Substitutions in an antibody Fv modelled against a phage nuclease domain

The target was the Phage-Barnase-EndoU-ColicinE5/D-RelE like nuclease 3 domain-containing protein.

Target sequence: MDNAPLEKMKAVGQYRSIYNELLHINLPCTSIYQSEGLQVHIYKRHPECMQYLSKIPEIISCPDFVGTNSDEPDSIEFVKIYDKNILLAVKLDIDHNYLYVASLFDISQGKIERRLFTGRLKRLLPGALDSL

Starting Fv, numbered sequentially along each chain: VH: DVQLQESGPSLVKPSQTLSLTCSVTGDSITSGTWSWIRKFPGNRLEYMGYVTSSGKVIYNPSLKSRISITRDTSKNQYYLDLNSVTTEDTATYYCANLQIFYWGQGTLVTVSA VL: DIVLTQSPATLSVTPGNSVSLSCRASQSVVFFLHWYQQKSHESPRLLIKYARSLESGIPSRFRGRGRGTRFRLSINSVETEDFGMYFCQQDRRWPFTFGGGTKLEIK

The two are predicted to dock like this:
């Protein structure tokens, strides 16, 4: 169902079927969009992470880890390690059937370790996504 | 409960192709990343290459074009071919999945006339 | 390639004493650094993953620390089953590489 909300968004990445296979989820293999309002949201909630907004395409295309959040059905988390460990939350808009960046924030190494232990996060090795 | 088991000849003559099989049980080789690693005499380890869930293969440049990794998903097996071997290729060869840190038992291959 | 330099090459220790093994990377691997033990004729045994996370079933006398280029593996009160080879391994950048190893032997 196409509608006016997509006119104010830009595509920043591609959701790959490998994420569904690895995480045992079923999100649509479509573009991931970023709204104009994301910058304001991040400035308000996570101002220390503003410099990573330009990294969103890289985080989607070359994550170090991907994961789920049981409190947020129909979502995926991408994690990329820079000076900070950056988590990019992506959600499905069920009503309009598109994926969008919901938030970007840092995550501690301790949280990464715990989520790897529980299986909430899964490692992607370098090069795993290039041929998809 | 993933298990990996190497099989193949233990002795290969110089200039021939070293061919090994890794048989995987407890998981599908279309899930995850499946590797070949070797350990030389003197305890030096080399990560040779891996095949991804989609079938993309990534090789160590040190092996140049001598290495080939392939798979047969119907048998849940993946393979190593190393061409034009010399005595310097004598090593213990391991199959492994190092996303989950599982190793095979290892198989010693000696390259000798 | 990222070179991992382990030191010392050999450690001689009396059981009950503590040791610390070093692994230094030629460029940052952040925390993508893992520690293995390998005894003769066995497969490598994972001890520590991601610099400091103890693998299930590994005794708590093993401890990893570090981030970036400098990493250490500590063994408090070495036991006789701890003797063998120890390797660090990085998987931050391809090709993935191993350190040259530290042999832990009885004094």
């Amino acid at each position: 169902m196409d509608n006016a909300p997509l006119e104010k968004m830009k595509a920043v990445g591609q959701y790959r079927s490998i994420y569904n296979e690895l995480l045992h989820i079923n999100l649509p293999c479509t573009s991931i969009y970023q709204s104009e309002g994301l910058q304001v949201h991040i400035y308000k909630r996570h101002p220390e992470c503003m410099q990573y907004l330009s990294k969103i395409p890289e985080i989607i295309s070359c994550p170090d880890f991907v994961g789920t959040n049981s409190d947020e059905p129909d979502s995926i988390e991408f994690v990329k390690i820079y000076d900070k460990n950056i988590l990019l939350a992506v959600k499905l808009d069920i009503d309009h059937n598109y994926l969008y960046v919901a938030s970007l924030f840092d995550i501690s190494q301790g949280k990464i370790e715990r989520r790897l232990f529980t299986g909430r996060l899964k490692r992607l090795l370098p090069g795993a996504l290039d041929s998809l | 409960d993933v298990q990996l088991q190497e099989s193949g000849p233990s002795l290969v003559k110089p200039s021939q192709t070293l061919s090994l099989t890794c048989s995987v049980t407890g998981d599908s080789i279309t899930s995850g990343t499946w590797s070949w690693i070797r350990k030389f005499p003197g305890n030096r380890l080399e990560y040779m290459g891996y095949v991804t869930s989609s079938g993309k293969v990534i090789y160590n440049p040190s092996l140049k074009s001598r290495i080939s990794i392939t798979r047969d998903t119907s048998k849940n097996q993946y393979y190593l071919d190393l061409n034009s071997v010399t005595t310097e290729d004598t090593a213990t060869y391991y199959c492994a999945n190092l996303q989950i840190f599982y190793w095979g038992q290892g198989t010693l291959v000696t390259v000798s006339a | 390639d990222i070179v991992l330099t382990q030191s010392p090459a050999t450690l001689s220790v009396t059981p009950g004493n503590s040791v610390s093994l070093s692994c230094r990377a030629s460029q940052s691997v952040v925390f993508f650094l893992h520690w293995y033990q390998q005894k003769s004729h066995e497969s490598p045994r994972l001890l520590i993953k991601y610099a400091r996370s103890l693998e299930s079933g590994i005794p708590s006398r093993f401890r990893g620390r570090g981030r970036g280029t400098r990493f250490r593996l500590s063994i408090n009160s070495v036991e006789t089953e701890d003797f063998g080879m120890y390797f660090c391994q990085q998987d931050r950048r391809w090709p993935f590489t191993f350190g040259g190893g530290t042999k832990l032997e009885i004094k």

All structures and binding effects were computed, not measured, and may be mistaken.

Design 1 changed light Asp91 to Glu and light Arg92 to Trp. Asp91 had formed a salt bridge with target Arg123, and Arg92 another with target Asp64. With these changes, predicted binding fell sharply, and the starting Fv remained the current lead. Glu91 kept a backbone hydrogen bond and Trp92 lay against target Asp64, Ile81 and Arg123, but packing apparently could not replace the two lost salt bridges.

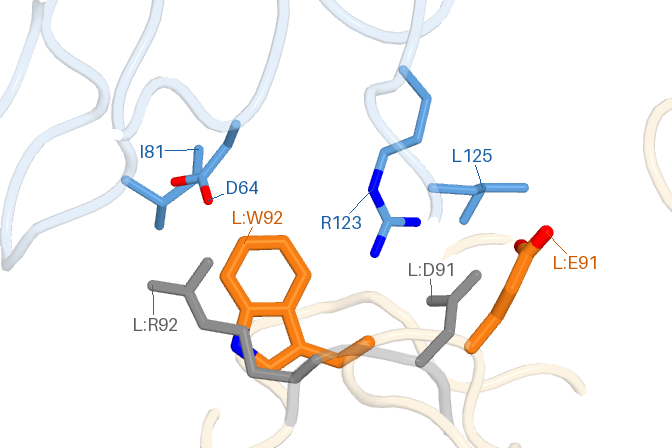
Light Arg92 to Trp and Asp91 to Glu near target Asp64, Ile81, Arg123 and Leu125, with old side chains gray, new ones orange and target residues blue. Throughout, dashed lines are the polar contacts of just the one model drawn; the text counts only contacts that most of the models share.

Design 2 changed heavy Thr33, which rested on target Leu125, to Ser, and light Ser53, which grazed target Glu113, to Thr. The pair favored binding in the model and was carried forward. Thr53 hydrogen-bonded to Glu113 and packed against it, plausibly outweighing the looser contact of Ser33 with Leu125. Light Arg67 also gained a hydrogen bond to the target Asp83 backbone.

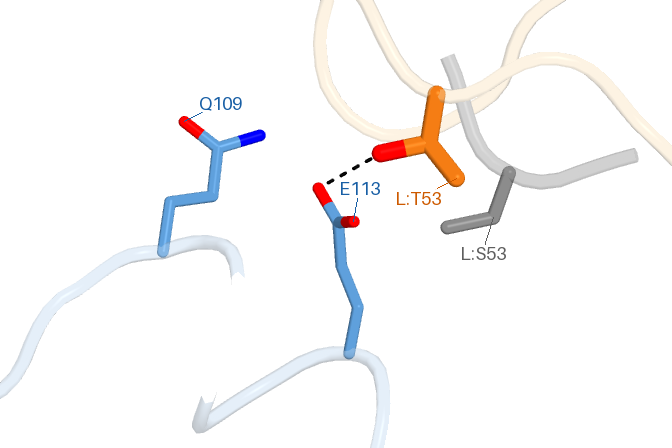
Light Ser53 to Thr, with target Gln109 and Glu113.

Design 3 changed heavy Ser53, which brushed target Ile18 and Leu22, to Gly, and light Arg92 to Lys. Arg92 had bound target Asp64 and the Ile81 backbone while lying near the like-charged Lys80. Together the changes shifted predicted binding favorably, giving a new lead. The contacts did not explain this: Gly53 touched nothing consistently, and Lys92 lost both bonds while staying near Lys80.

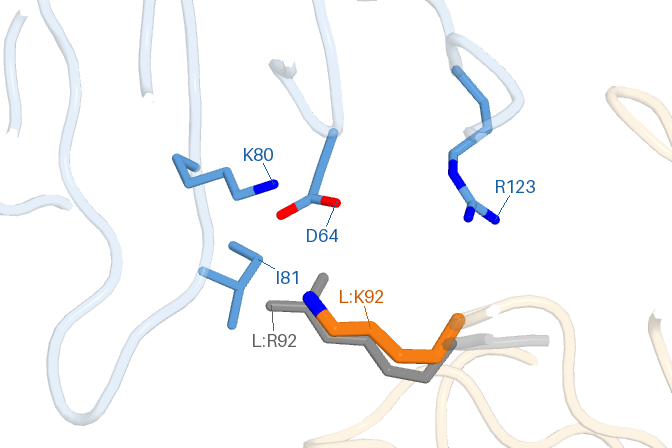
Light Arg92 to Lys, with target Asp64, Lys80, Ile81 and Arg123.

Design 4 changed heavy Ser31, at the fringe of target Glu21, Leu22 and His24, to Thr, and light Lys92, near target Lys80, to Leu. Modelled binding went down steeply, and neither change was kept. Thr31 grazed only Glu21, while Leu92 made faint contacts with target Asp64, Arg123 and Pro126. As with Trp, removing the positive charge near Asp64 may have been costly.

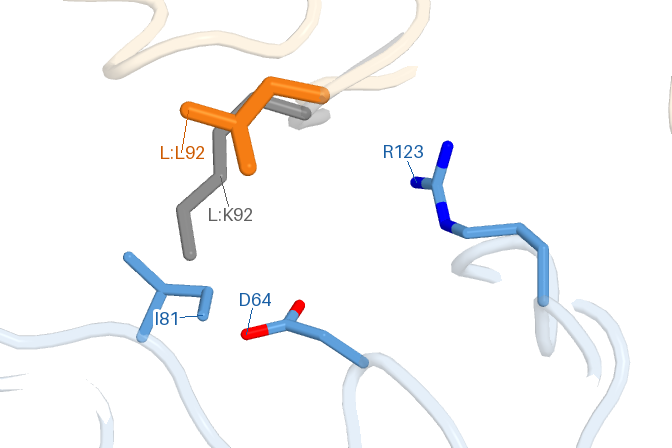
Light Lys92 to Leu, with target Asp64, Ile81 and Arg123.

Design 5 changed heavy Gln99 to Gly and light Arg52 to Ser. Gln99 had hydrogen-bonded to the target Arg123 backbone and packed on Leu125, whereas Arg52 only skimmed target Gln109. Applied to the current lead, the pair strongly disfavored predicted binding and was dropped. Ser52 gained a hydrogen bond to Gln109, but Gly99 made no lasting contact. The vacated space beside Leu125, or the lost charge near target Glu113, could have been responsible.

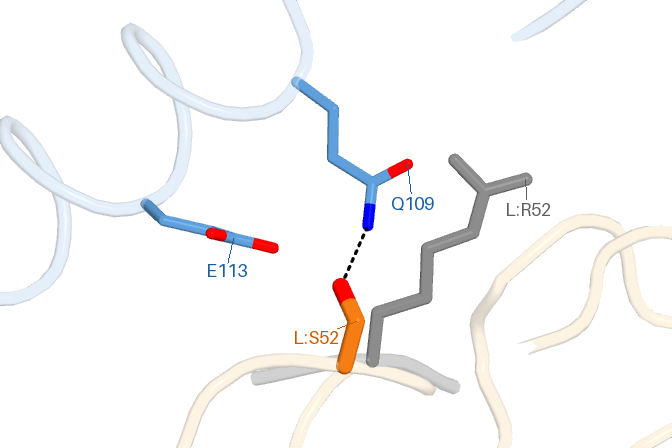
Light Arg52 to Ser, with target Gln109 and Glu113.

Design 6 changed heavy Tyr50 to Phe, heavy Thr52 to Asp, light Phe31 to His and light Thr53 to Ile. The heavy pair had contacted target Ala128, Tyr50 through a hydrogen bond. Phe31 had covered target Phe65, Ile81 and Gln109, and Thr53 had bonded to Glu113. The set shifted computed binding very unfavorably and was discarded. His31 gained a hydrogen bond to Gln109, but Phe50 and Ile53 lost theirs along with their hydroxyls, and Asp52 lost contact. These losses may have added up.

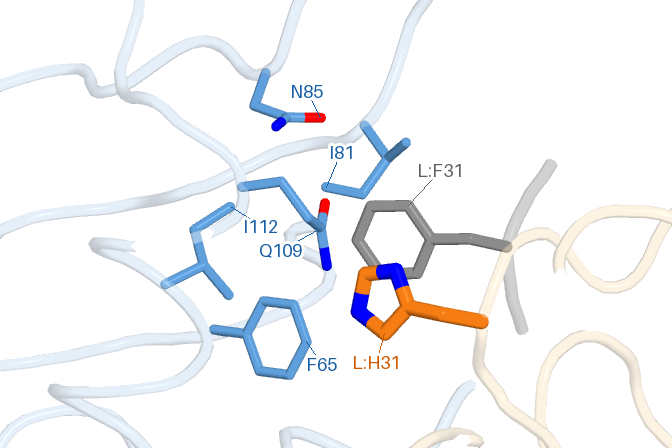
Light Phe31 to His, with target Phe65, Ile81, Asn85, Gln109 and Ile112.

Design 7 changed heavy Ile58 to Phe, light Val30 to Ala, light Phe32 to Val and light Arg52 to Tyr. Ile58 had rested on target Gly127 and Ala128, Val30 on Ile81, and Phe32 on Asp64, Phe65, Ile81 and Arg123; Arg52 had grazed Gln109. Predicted binding dropped far below that of the lead, which was retained. No reliable complex emerged, so contacts could not be read, although shrinking two side chains over Ile81 was a plausible cause.

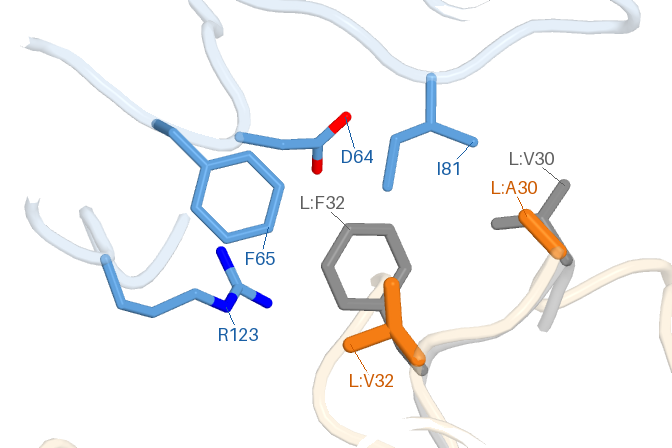
Light Phe32 to Val and Val30 to Ala, with target Asp64, Phe65, Ile81 and Arg123.

Design 8 changed heavy Ser33 to Gly, heavy Val57 and Ile58 each to Leu, and light Phe32 to Gly. Ser33 had touched target Leu125, Ile58 and Phe32 sat as just described, and Val57 had no regular partner. The combination heavily disfavored modelled binding and was rejected. The binding arrangement was again uncertain. Loss of the Phe32 ring, shared with design 7, was a likely but unisolated contributor.

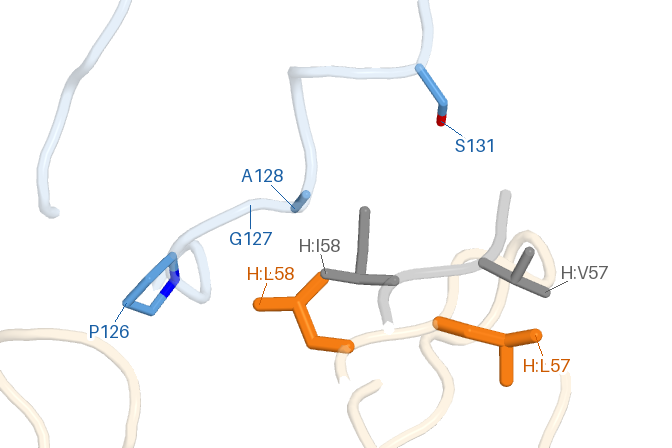
Heavy Ile58 to Leu and Val57 to Leu, with target Pro126, Gly127, Ala128 and Ser131.

Design 9 changed light Phe31, over target Phe65, Ile81 and Gln109, to Val, and light Asp91, paired with target Arg123, to Trp. Placed in the current lead, they moved predicted binding sharply downward and were not retained. The Fv could not be positioned with confidence, perhaps because an aromatic contact and a salt bridge were removed together.

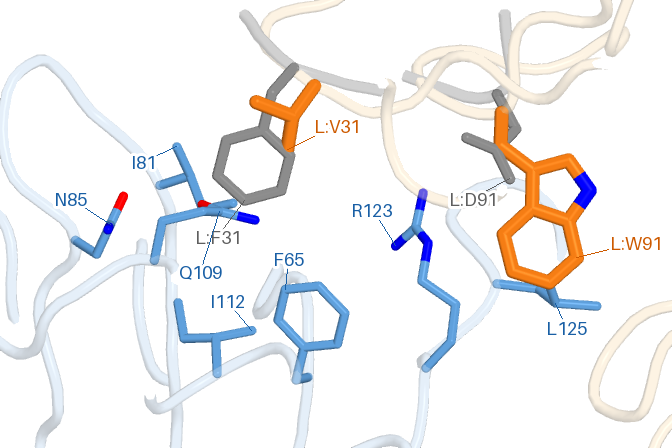
Light Phe31 to Val and Asp91 to Trp, with target Phe65, Ile81, Asn85, Gln109, Ile112, Arg123 and Leu125.

Design 10 changed light Tyr50, which lay on target Phe65 and Leu116, to Leu, and light Arg52, beside target Gln109, to Asp. Computed binding fell greatly, and the lead stood. Both new residues hydrogen-bonded to Gln109, but Leu50 lost the ring's packing, light Phe31 left Phe65, and Asp52 sat near the acidic target Glu113. Poorer hydrophobic cover and charge repulsion probably both contributed.

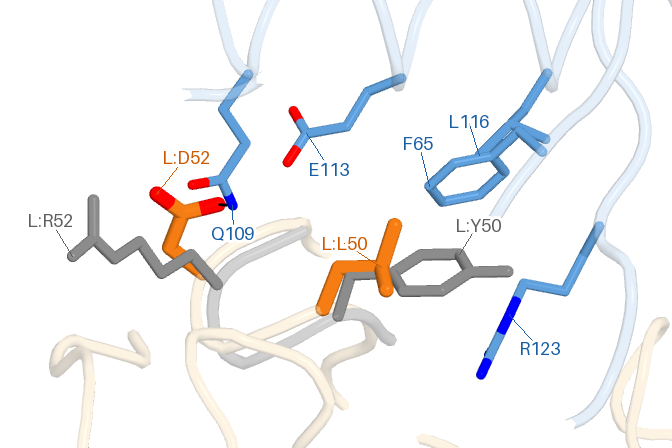
Light Tyr50 to Leu and Arg52 to Asp, with target Phe65, Gln109, Glu113, Leu116 and Arg123.

Design 11 changed heavy Ser31, loosely touching target Glu21, Leu22 and His24, to Asn, and light Phe31, on target Phe65, Ile81 and Gln109, to Leu. The pair strongly disfavored predicted binding and was set aside. Asn31 skimmed only Glu21, and Leu31 scarcely reached Phe65 and Gln109. Alongside the His and Val variants, this suggested that the patch preferred a large nonpolar ring.

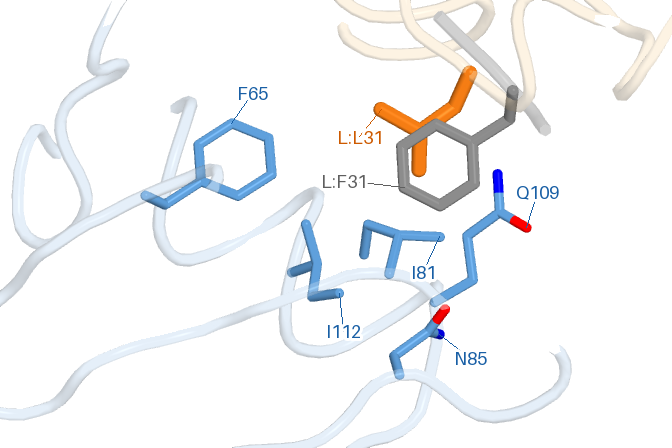
Light Phe31 to Leu, with target Phe65, Ile81, Asn85, Gln109 and Ile112.

Design 12 changed heavy Ser33 to Arg, heavy Tyr50 to His, heavy Ser54 to Ile and light Thr53 to Asp. Ser33 and Tyr50 had contacted target Leu125, with Tyr50 also bonding to Ala128; Ser54 had brushed Glu21, and Thr53 had bonded to Glu113. The set left modelled binding about where it was and was not adopted. His50 lost contact and Asp53 faced the like charge of Glu113. New packing, by Arg33 on Leu125 and Ala128 and by Ile54 on target Ile18, may have compensated.

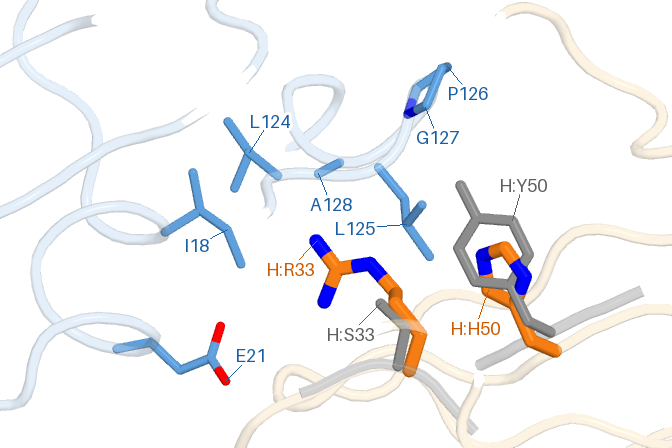
Heavy Ser33 to Arg and Tyr50 to His, with target Ile18, Glu21 and Leu124 through Ala128.

Design 13 changed heavy Ile58, on target Gly127 and Ala128, to Met, and light Phe96, on target Leu125 and Pro126, to Arg. Predicted binding stayed essentially flat, and the lead was unchanged. Met58 kept Gly127 and Arg96 kept Pro126. Heavy Gln99 lost its hydrogen bond, but light Trp94 reached Pro126 and light Arg52 bonded to target Gln109, so gains and losses seemed to balance.

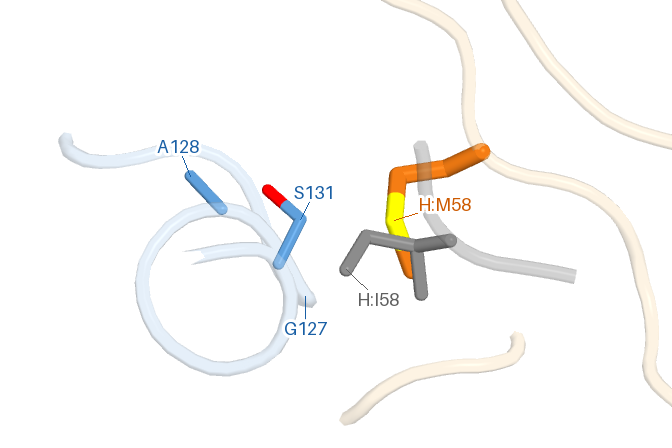
Heavy Ile58 to Met, with target Gly127, Ala128 and Ser131.

Design 14 changed heavy Gly53 to Pro, heavy Ser54 to Gly, light Arg93 to Lys and light Phe96 to Ile. Gly53 had lacked stable contacts, Ser54 and Arg93 had grazed target Glu21 and Pro126 respectively, and Phe96 had covered Leu125 and Pro126. The combination strongly favored predicted binding and became the current lead. Pro53 packed against target Glu21 and Leu22, while Gly54 and Lys93 remained peripheral. Ile96 and light Trp94 met Pro126, and heavy Tyr50 gained a hydrogen bond to the Leu125 backbone. A stiffer heavy loop and a closer fit around Pro126 may have helped, though no change was tested alone.

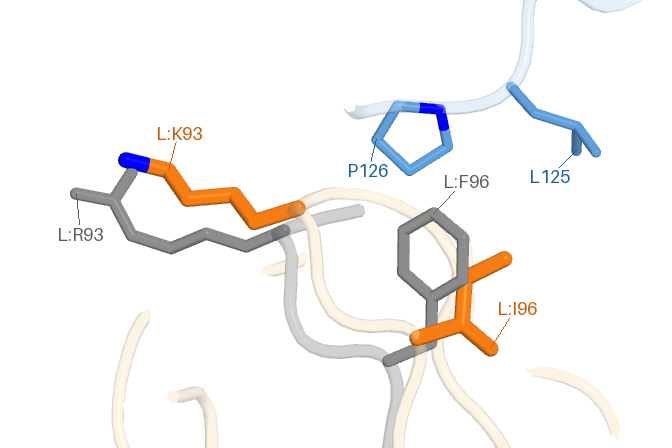
Light Phe96 to Ile and Arg93 to Lys, with target Leu125 and Pro126.

Design 15 changed heavy Ser31 to Tyr, heavy Tyr50 and Lys56 each to Leu, and light Asp91 to Asn. Ser31 had skimmed target His24 and Lys122, Tyr50 and Lys56 had hydrogen-bonded along target Leu125 to Ser131, and Asp91 had paired with Arg123. The changes shifted computed binding unfavorably and were not kept. Tyr31 packed on His24, but the leucines lost the hydrogen bonds and neutral Asn91 lost the salt bridge, which probably outweighed that gain.

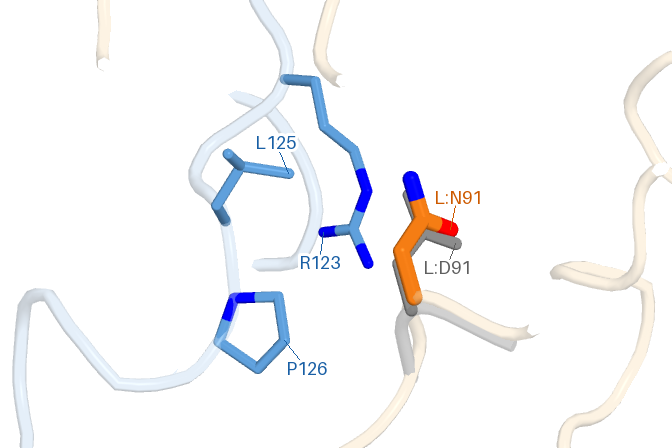
Light Asp91 to Asn, with target Arg123, Leu125 and Pro126.

Design 14 was the best overall and was predicted, with a confidently modelled interface, to bind far better than the starting Fv. It carried heavy Ser33, Pro53 and Gly54 and light Thr53, Lys92, Lys93 and Ile96.

Final sequence: VH: DVQLQESGPSLVKPSQTLSLTCSVTGDSITSGSWSWIRKFPGNRLEYMGYVTPGGKVIYNPSLKSRISITRDTSKNQYYLDLNSVTTEDTATYYCANLQIFYWGQGTLVTVSA VL: DIVLTQSPATLSVTPGNSVSLSCRASQSVVFFLHWYQQKSHESPRLLIKYARTLESGIPSRFRGRGRGTRFRLSINSVETEDFGMYFCQQDKKWPITFGGGTKLEIK

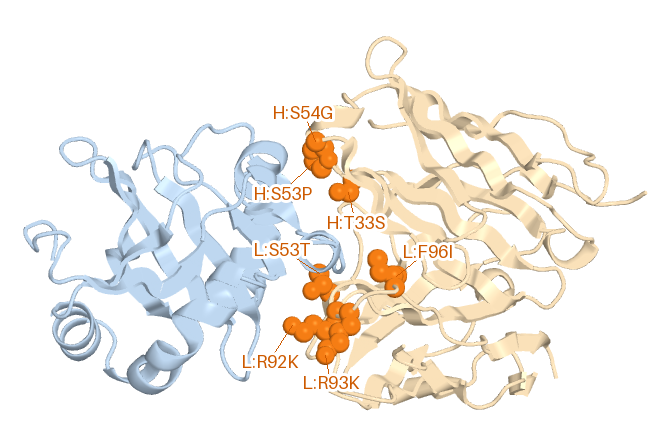
The final complex, with the target pale blue, the binder pale orange and side chains differing from the start as orange spheres.

Although changes were always tested in groups, the predictions favored aromatic rings at light 31, 32 and 50 over the target's Phe65, Ile81 and Leu116 surface. They also favored Asp at light 91 against target Arg123, and a positive residue at light 92, where Lys paired with target Asp64 in the final model. Near target Gln109 and Glu113, light Arg52 and Thr53 supplied hydrogen bonds. The exposed backbone from target Arg123 to Ala128 suited polar partners at heavy Gln99, Tyr50 and Lys56, with nonpolar packing from heavy Ile58 and light Trp94 and Ile96. Heavy Pro53 added contact with the target helix at Glu21 and Leu22. Heavy 58 and light 96 tolerated some variation, and heavy Tyr50 and light Thr53 were replaced without net loss when new packing appeared elsewhere. The predictions argued against shrinking the three light-chain rings, replacing light Asp91 or Arg52, making light 92 hydrophobic, or removing the heavy Gln99 side chain.